Mutations at an antibody interface with the Treponema protease Prp

The site on Prp, a ribosomal processing cysteine protease from Treponema sp., is largely polar. Its strands and loops present carboxylates, lysines, hydroxyls and exposed backbone, with only scattered hydrophobic surface. A binder, here an antibody Fv, must compensate these groups for the water it displaces. All structures and binding changes described here are computer predictions, not measurements.

Target sequence: MTAVTLVKAKDGSVLKCKALGHAGFAESGKDIVCSAVTVLMRTAIQVLSDTSGIEFDTDTSTRGLLTFMVETKKSDPILQERISTIGDFLQKGFESLSEEFPENVTFELKLED

Starting Fv: VH: QVQLQESGPGLVKPSETLSLTCTVSGFSVDDYSLHWVRQAPGKGLEWLGVITLRRLIFYNTPFTSRLTISVDTSKNQFSLKLSSVTAADTAVYYCARSDDQAIDHWGQGTLVTVSS VL: EIVLTQSPDFQSVTPKEKVTITCRASQSVGKGLHWYQQKPDQSPKLLIKHASKLESGIPSRFSGSGSGTDFTLTINSLEAEDAATYYCQQRLLFPHTFGQGTKLEIK

The two are predicted to dock like this:
Amino acid sequence: MTAVTLVKAKDGSVLKCKALGHAGFAESGKDIVCSAVTVLMRTAIQVLSDTSGIEFDTDTSTRGLLTFMVETKKSDPILQERISTIGDFLQKGFESLSEEFPENVTFELKLED
Amino acid sequence: QVQLQESGPGLVKPSETLSLTCTVSGFSVDDYSLHWVRQAPGKGLEWLGVITLRRLIFYNTPFTSRLTISVDTSKNQFSLKLSSVTAADTAVYYCARSDDQAIDHWGQGTLVTVSS
Amino acid sequence: EIVLTQSPDFQSVTPKEKVTITCRASQSVGKGLHWYQQKPDQSPKLLIKHASKLESGIPSRFSGSGSGTDFTLTINSLEAEDAATYYCQQRLLFPHTFGQGTKLEIK
Repeated sequence: MTAVTLVKAKDGSVLKCKALGHAGFAESGKDIVCSAVTVLMRTAIQVLSDTSGIEFDTDTSTRGLLTFMVETKKSDPILQERISTIGDFLQKGFESLSEEFPENVTFELKLED
Repeated sequence: QVQLQESGPGLVKPSETLSLTCTVSGFSVDDYSLHWVRQAPGKGLEWLGVITLRRLIFYNTPFTSRLTISVDTSKNQFSLKLSSVTAADTAVYYCARSDDQAIDHWGQGTLVTVSS
Repeated sequence: EIVLTQSPDFQSVTPKEKVTITCRASQSVGKGLHWYQQKPDQSPKLLIKHASKLESGIPSRFSGSGSGTDFTLTINSLEAEDAATYYCQQRLLFPHTFGQGTKLEIK
């Protein structure tokens, strides 16, 4: 079971995404659902890390944990649209996975103030 | 003009707590991610931890049980405490800020020696 | 943890020569690699961010390239003041890591 939590700001921009479980490794590394979660997370990390004008951090300190956090200066609407689009992509991807494989993936969307 | 300045005792006894303060000018501690980095004599740079723009804290793995980073917005300062020090903690300690994912300004550095 | 391996560890260089320093990451960091210069008895100074973006106020003789695992810092027409130790850094994945450093000395 892989648990995914996506956190968005009111304006729709992604703030944080956490994946916890057996994603992307271990003896069950042939699990295609874990691989799909890992690809979505790692691709978002790459696109965000290539994005100028943000602060960006990840947490991989615990086995089976992958988290990224995005912090932006609020006054750039082009940057905000890019980050919101990445968030929408992730949301649709994780929603689709949790709907098709409900016993393997749980997905929760949270909105921050 | 952006400046960061480390201050604190240059000599700390083994098993005690190393405590440093970074005083900044030319920017607010609330507007940037803030880092501590150290450099043992003749060695390379070692990242200790960060307090992010939204005040999340990440410590490098070997230091998670000993290191505390904090911010005092009213004084425009941020601080480091490293408990239970040994001779291996002897180093030049730098405070720093980051923007756009890179450390764009560093303090002057302060040597802290751990010795009886 | 992502290990950054720089090459060479040390190089004795002549002014006006082209100097190349490499940084290899143990896994892909995309373009999330930054270069710093540290002159003797000084704090580090940011040269290049995001692999190739020259920081404001840095002379144009400095350039960076690379993506993924292999990165290069180039100094075209070396100046005497460029004698320093150079570090690469990544912060794409926790923990943030630096390369071991490359020391340049003037002949």

H: and L: mark the antibody's heavy and light chains, and unprefixed residues belong to Prp. Numbering is sequential along each chain. Each mutant is built on, and compared with, the template, meaning the best design so far.

1. Against the starting template, the predicted binding of H:S33N/H:L53W/L:L93Y is far worse. In the template, H:Ser33 hydrogen-bonds to Glu55, H:Leu53 rests against Glu71, and L:Leu93 lies on Thr58. All three replacements are larger and may crowd the interface, but the mutant cannot be placed reliably, so its contacts are unknown.

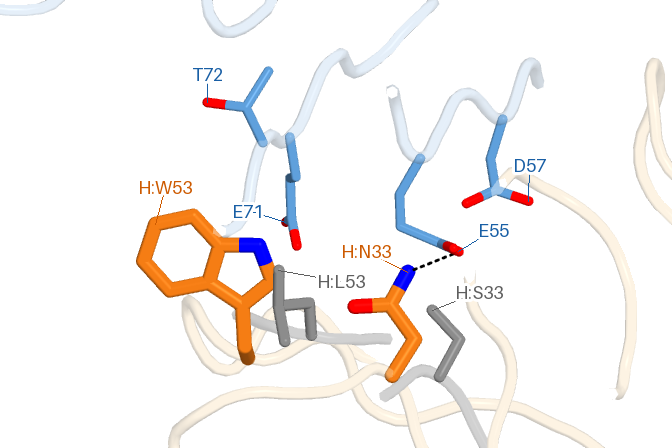
H:L53W/H:S33N near Glu55 and Glu71, with old side chains in gray, new ones in orange and target residues in blue. Dashes in these pictures mark polar contacts in a single prediction; only those that persist from model to model count as bonds in the text.

2. In H:L53K/H:D100Q/H:Q101K, the modelled association is far weaker than in the template. H:Asp100 and H:Gln101 ordinarily fasten CDR-H3 to the stretch from Ser49 to Phe56, largely through hydrogen bonds. No dependable binding mode emerges. Lysine cannot accept hydrogen bonds as glutamine does, which may contribute.

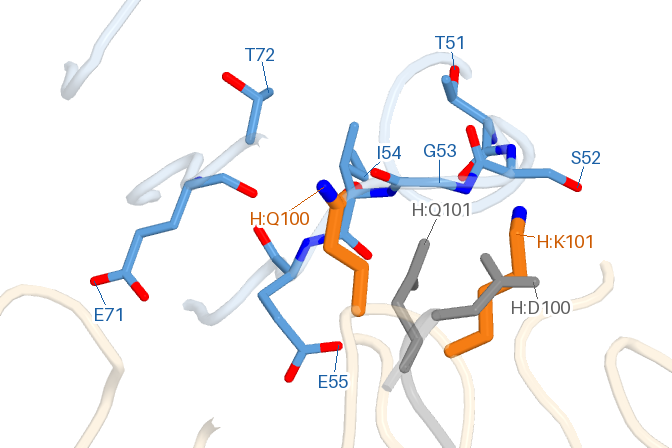
H:Q101K/H:D100Q laid onto the template's pose, beside Ser52, Gly53 and Glu55.

3. H:L56F/L:K53T/L:F94L is predicted to leave the interaction about as it was. H:Phe56 remains peripheral, and L:Thr53 gives up a hydrogen bond to Ser52. L:Leu94 keeps a backbone bond to Thr58 while exchanging contacts with Thr60 and Ser61 for packing against Asp59. The lost contacts appear dispensable or compensated, and the template stands.

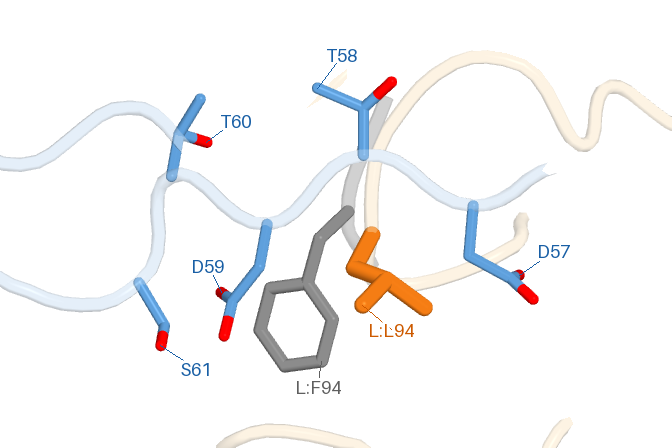
L:F94L beside the target segment from Asp57 to Ser61.

4. In silico, H:S33A/H:R54K/L:H50A should lower affinity sharply. Alanine removes the H:Ser33 hydroxyl that bonds to Glu55. H:Arg54 lies against Leu15 and Glu71 in the template, whereas L:His50 only grazes Ser49 and Thr51. With the mutant's position uncertain, the loss cannot be traced to one mutation.

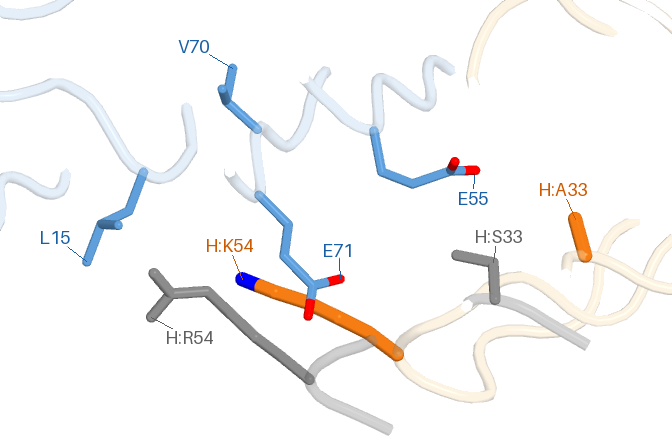
H:R54K/H:S33A with Leu15, Glu55 and Glu71.

5. H:R54E/L:G30A/L:L92K, set against the template, is predicted to be far weaker. It yields no trustworthy complex, but the old contacts suggest two liabilities. An acid replaces H:Arg54 next to the acidic Glu71, and a charge replaces L:Leu92 where it covers Ile45 and Ser49. L:Gly30 makes only marginal contact with Gln46.

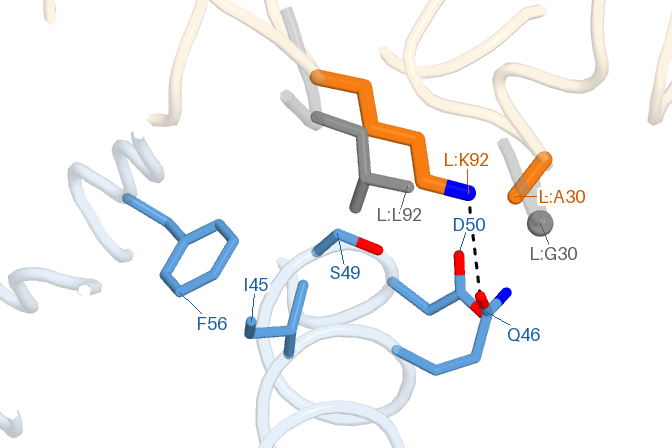
L:L92K/L:G30A with Ile45, Gln46 and Ser49.

6. For H:D99H/L:R91M, computed binding is far worse than the template's. H:Asp99 forms a salt bridge with Lys73, and L:Arg91 pairs with both Glu55 and Asp57. The new geometry is unresolved, but losing these charge pairs plausibly outweighs any relief of the repulsion between H:Asp99 and Glu55.

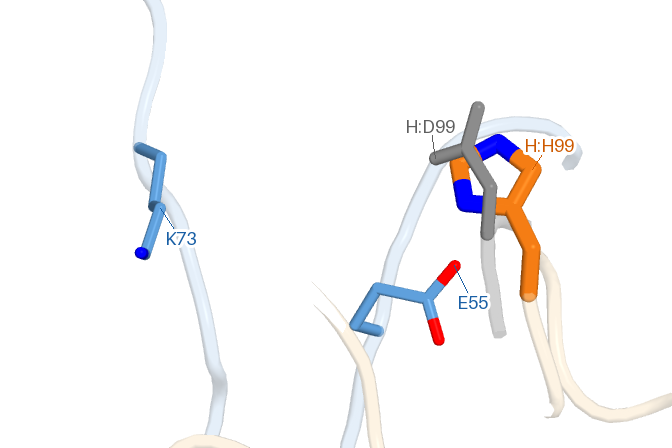
H:D99H with Glu55 and Lys73.

7. In H:L53M, the predicted association is stronger than in the template. This CDR-H2 residue keeps its backbone bond and packing with Glu71, and now also lies against Glu55 and Thr72. Nearby, H:Leu56 gains contact with Met69, and H:Phe58 with Asp57. Unbranched, flexible and uncharged, methionine probably follows this surface more closely than leucine. The mutant becomes the template.

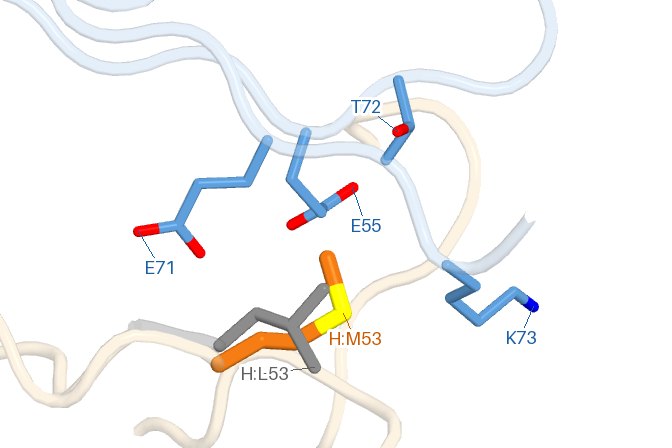
H:L53M with Glu55, Glu71 and Thr72.

8. H:D31R/L:G30Y/L:R91Y is expected to weaken the interaction greatly. H:Asp31 and L:Gly30 hardly reach the target, while L:Arg91 supplies the countercharge for Glu55 and Asp57. As in mutant 6, replacing this arginine coincides with the loss of a reliable pose. That suggests the charge matters, although neither mutant isolates it.

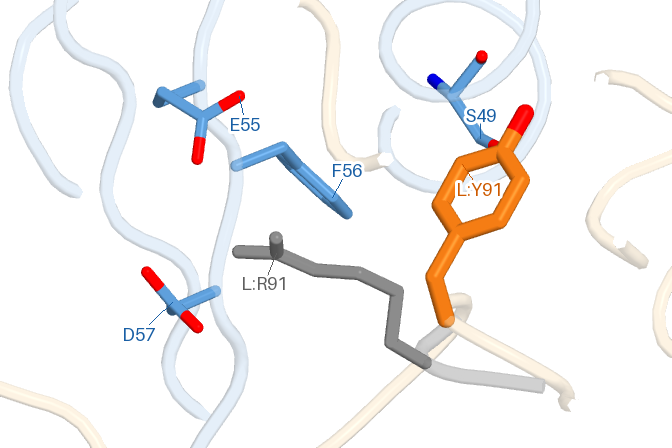
L:R91Y laid onto the template's pose, near Glu55, Phe56 and Asp57.

9. By computation, H:M53K/H:L56T should lower affinity. H:Lys53 keeps the backbone bond to Glu71 and adds a bond to the Thr72 backbone, but loses methionine's packing. H:Thr56 still meets Met69. New hydrogen bonds from H:Gln101 to Leu48 and from L:Lys31 to Asp50 apparently do not make up the difference.

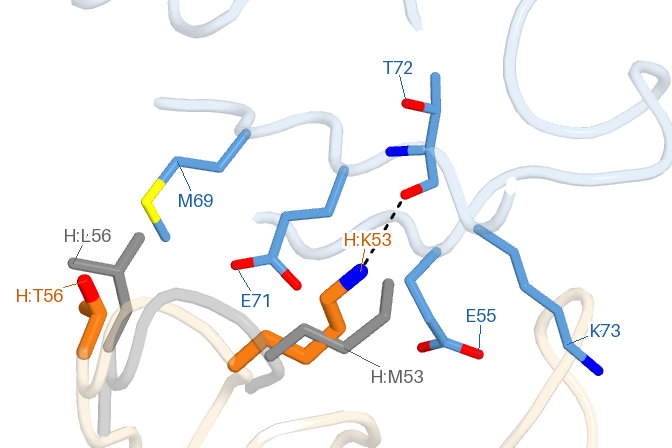
H:M53K/H:L56T with Met69, Glu71 and Thr72.

10. L:K31R/L:L93Q/L:F94L and the template are roughly equivalent in predicted binding. L:Arg31 only brushes Asp50, as lysine does, and L:Gln93 loosens the contact with Thr58. L:Leu94 settles along Asp57 to Asp59 and L:Leu92 gains Phe56, while L:Arg91 loses its bond to the Phe56 backbone. Gains and losses seem to cancel, and none of these mutations is kept.

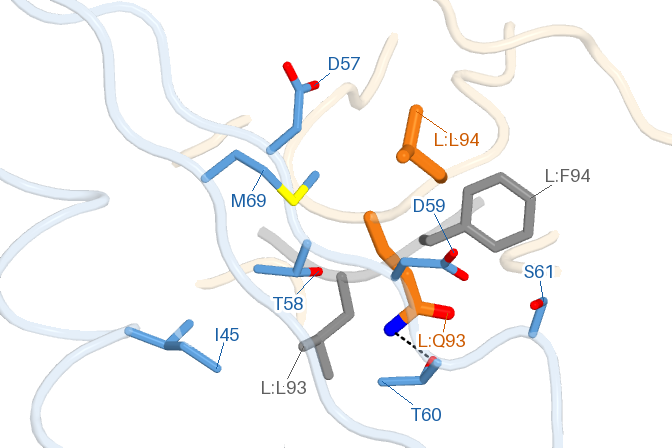
L:F94L/L:L93Q with Asp57, Thr58, Asp59 and Thr60.

11. The modelled binding of H:S33Q/H:L56E/L:L93N is better than the template's. H:Gln33 trades serine's hydrogen bond to Glu55 for one to Glu71, while still lying against Glu55. H:Glu56 leaves Met69 for a salt bridge with Lys16. L:Asn93 replaces nonpolar contact with hydrogen bonds to Thr58 and Thr60. Each offers a polar partner to a polar group, so any may contribute, and together they appear to outweigh lost packing such as that of H:Met53 against Glu55. All three carry forward.

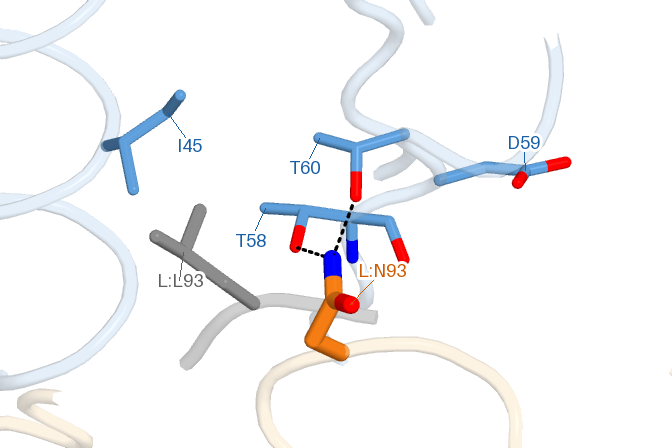
L:L93N with Thr58 and Thr60.

12. In H:E56D/L:N93Q/L:F94L, the computed association is weaker than in the template. H:Asp56 preserves the Lys16 salt bridge, and L:Leu94 keeps the Thr58 backbone bond while shifting its packing from Asp57 and Met69 to Thr58 and Asp59. L:Gln93 loses asparagine's hydrogen bonds to both threonines. Its extra methylene may misplace the amide, though this mutation is not tested alone.

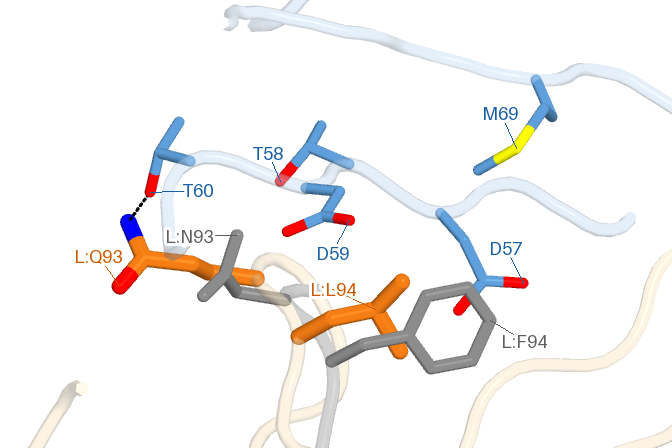
L:F94L/L:N93Q with Thr58, Thr60 and Met69.

13. H:Y32R is predicted to leave the interaction essentially unchanged. Like tyrosine, arginine at this CDR-H1 position lies against Lys73, although it brings like charges together. H:Gln101 also loses its packing with Glu55. The contacts do not explain why these changes carry no evident cost. The template keeps tyrosine.

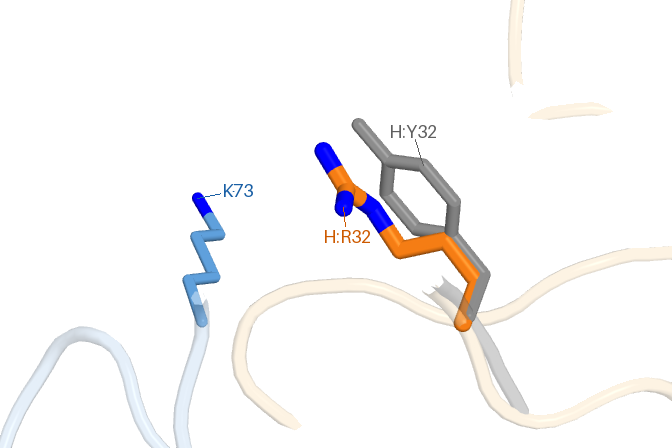
H:Y32R beside Lys73.

14. In silico, L:G32V/L:F94L should raise affinity. L:Gly32 has no consistent contact, whereas valine reaches the helical Ser49. L:Leu94 retains Asp57 and the Thr58 backbone bond, exchanging Met69 for Asp59. In CDR-H3, H:Asp100 closes against Gly53, and H:Gln101 bonds to the backbone of Phe56 instead of Thr51. Since earlier mutants containing L:F94L show no gain, the valine may be filling useful space, but its effect is not isolated. Both mutations enter the template.

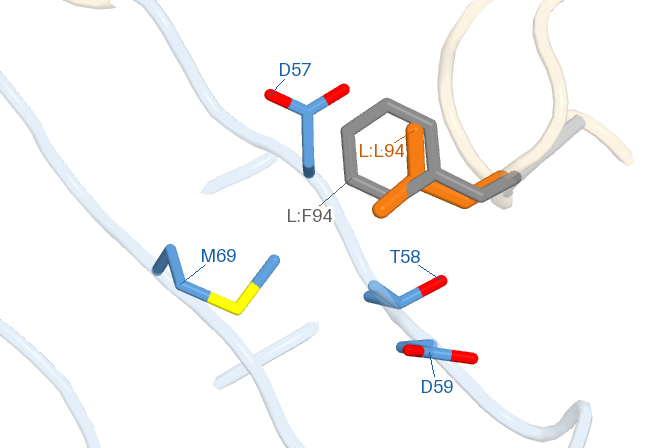
L:F94L with Asp57, Thr58, Asp59 and Met69.

15. H:R54L/H:Q101L/L:V32T, compared with the template, is predicted to be far weaker. Leucine can reproduce neither the salt bridge that H:Arg54 now makes with Glu112 nor the bond from the H:Gln101 side chain to the Phe56 backbone. Threonine also adds polarity where L:Val32 meets Ser49. These explanations are tentative, because the mutant has no well-defined placement.

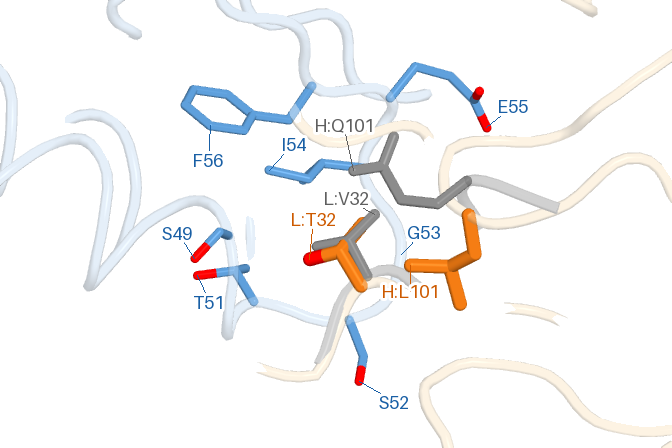
H:Q101L/L:V32T laid onto the template's pose, near Ser49, Glu55 and Phe56.

16. For H:R54Y/H:F58W/H:S98L, computed binding is much worse than the template's. H:Tyr54 contacts Glu71 and Thr72 but abandons Leu15 and the Glu112 salt bridge. H:Trp58 still covers Met69. H:Leu98 presses hydrocarbon against Glu55 where serine offers a hydrogen bond, and H:Tyr32 loses its bond to Lys73. Depriving charged groups of partners probably costs more than the new contacts return.

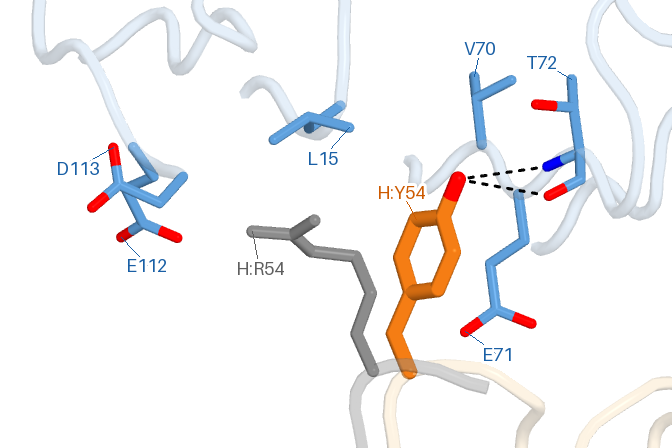
H:R54Y with Leu15, Glu71, Thr72 and Glu112.

17. In H:S98Y/L:L92V, the modelled association is weaker than in the template. H:Tyr98 scarcely meets Glu55, so serine's hydrogen bond is again lost. L:Val92 keeps its backbone bonding to Thr58 but seems too short to reach Phe56, and H:Asp100 no longer rests on Gly53. Either mutation could account for the decline.

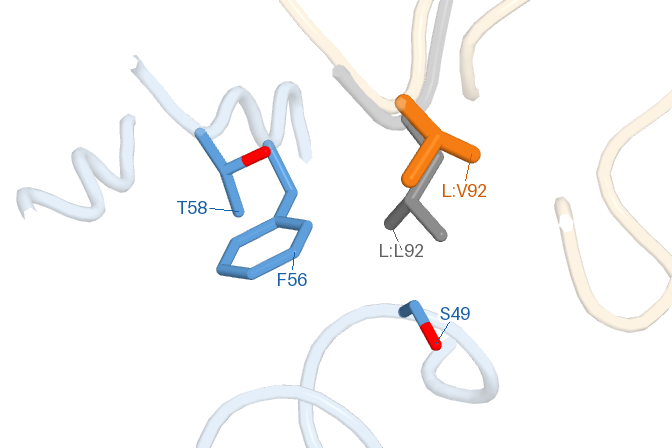
L:L92V with Ser49, Phe56 and Thr58.

The best design overall is mutant 14, which carries H:S33Q/H:L53M/H:L56E/L:G32V/L:L93N/L:F94L. Its predicted binding is far better than that of the starting Fv, and its interface is modelled with confidence.

Final Fv: VH: QVQLQESGPGLVKPSETLSLTCTVSGFSVDDYQLHWVRQAPGKGLEWLGVITMRREIFYNTPFTSRLTISVDTSKNQFSLKLSSVTAADTAVYYCARSDDQAIDHWGQGTLVTVSS VL: EIVLTQSPDFQSVTPKEKVTITCRASQSVGKVLHWYQQKPDQSPKLLIKHASKLESGIPSRFSGSGSGTDFTLTINSLEAEDAATYYCQQRLNLPHTFGQGTKLEIK

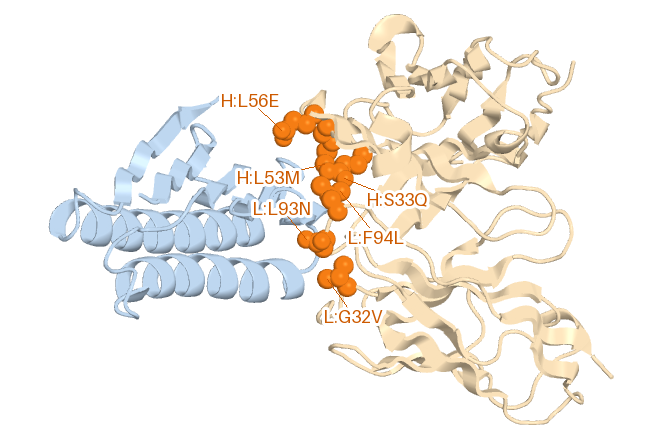
The final complex, with Prp in pale blue, the Fv in pale orange and side chains that differ from the start as orange spheres.

The predictions favor a binder that follows the target from Gly53 to Thr60 with hydrogen bonds. H:Asp100 and H:Gln101 hold one end, while the backbones of L:Leu92 and L:Leu94 and the short amide of L:Asn93 hold the other. Between them, Glu55 and Asp57 take a positive charge from L:Arg91 and hydrogen bonds from H:Ser98 and L:His96. Around this core, the favored design pairs H:Arg54 with Glu112, H:Glu56 with Lys16 and H:Asp99 with Lys73, and gives Glu71 neutral polar partners in H:Gln33 and H:Thr52.

Nonpolar side chains are favored at selected points: valine at L:32 against Ser49, leucine at L:92 against Phe56, an aromatic ring at H:58 against Met69, and methionine at H:53, the only improvement traced to a single mutation. H:32 and L:94 tolerate some variation. Although the evidence comes from combined mutations, the predictions argue against replacing L:Arg91, H:Arg54 or H:Gln101, placing lysine at H:53, lengthening L:Asn93, or exchanging the small hydroxyl of H:Ser98 for a bulky side chain.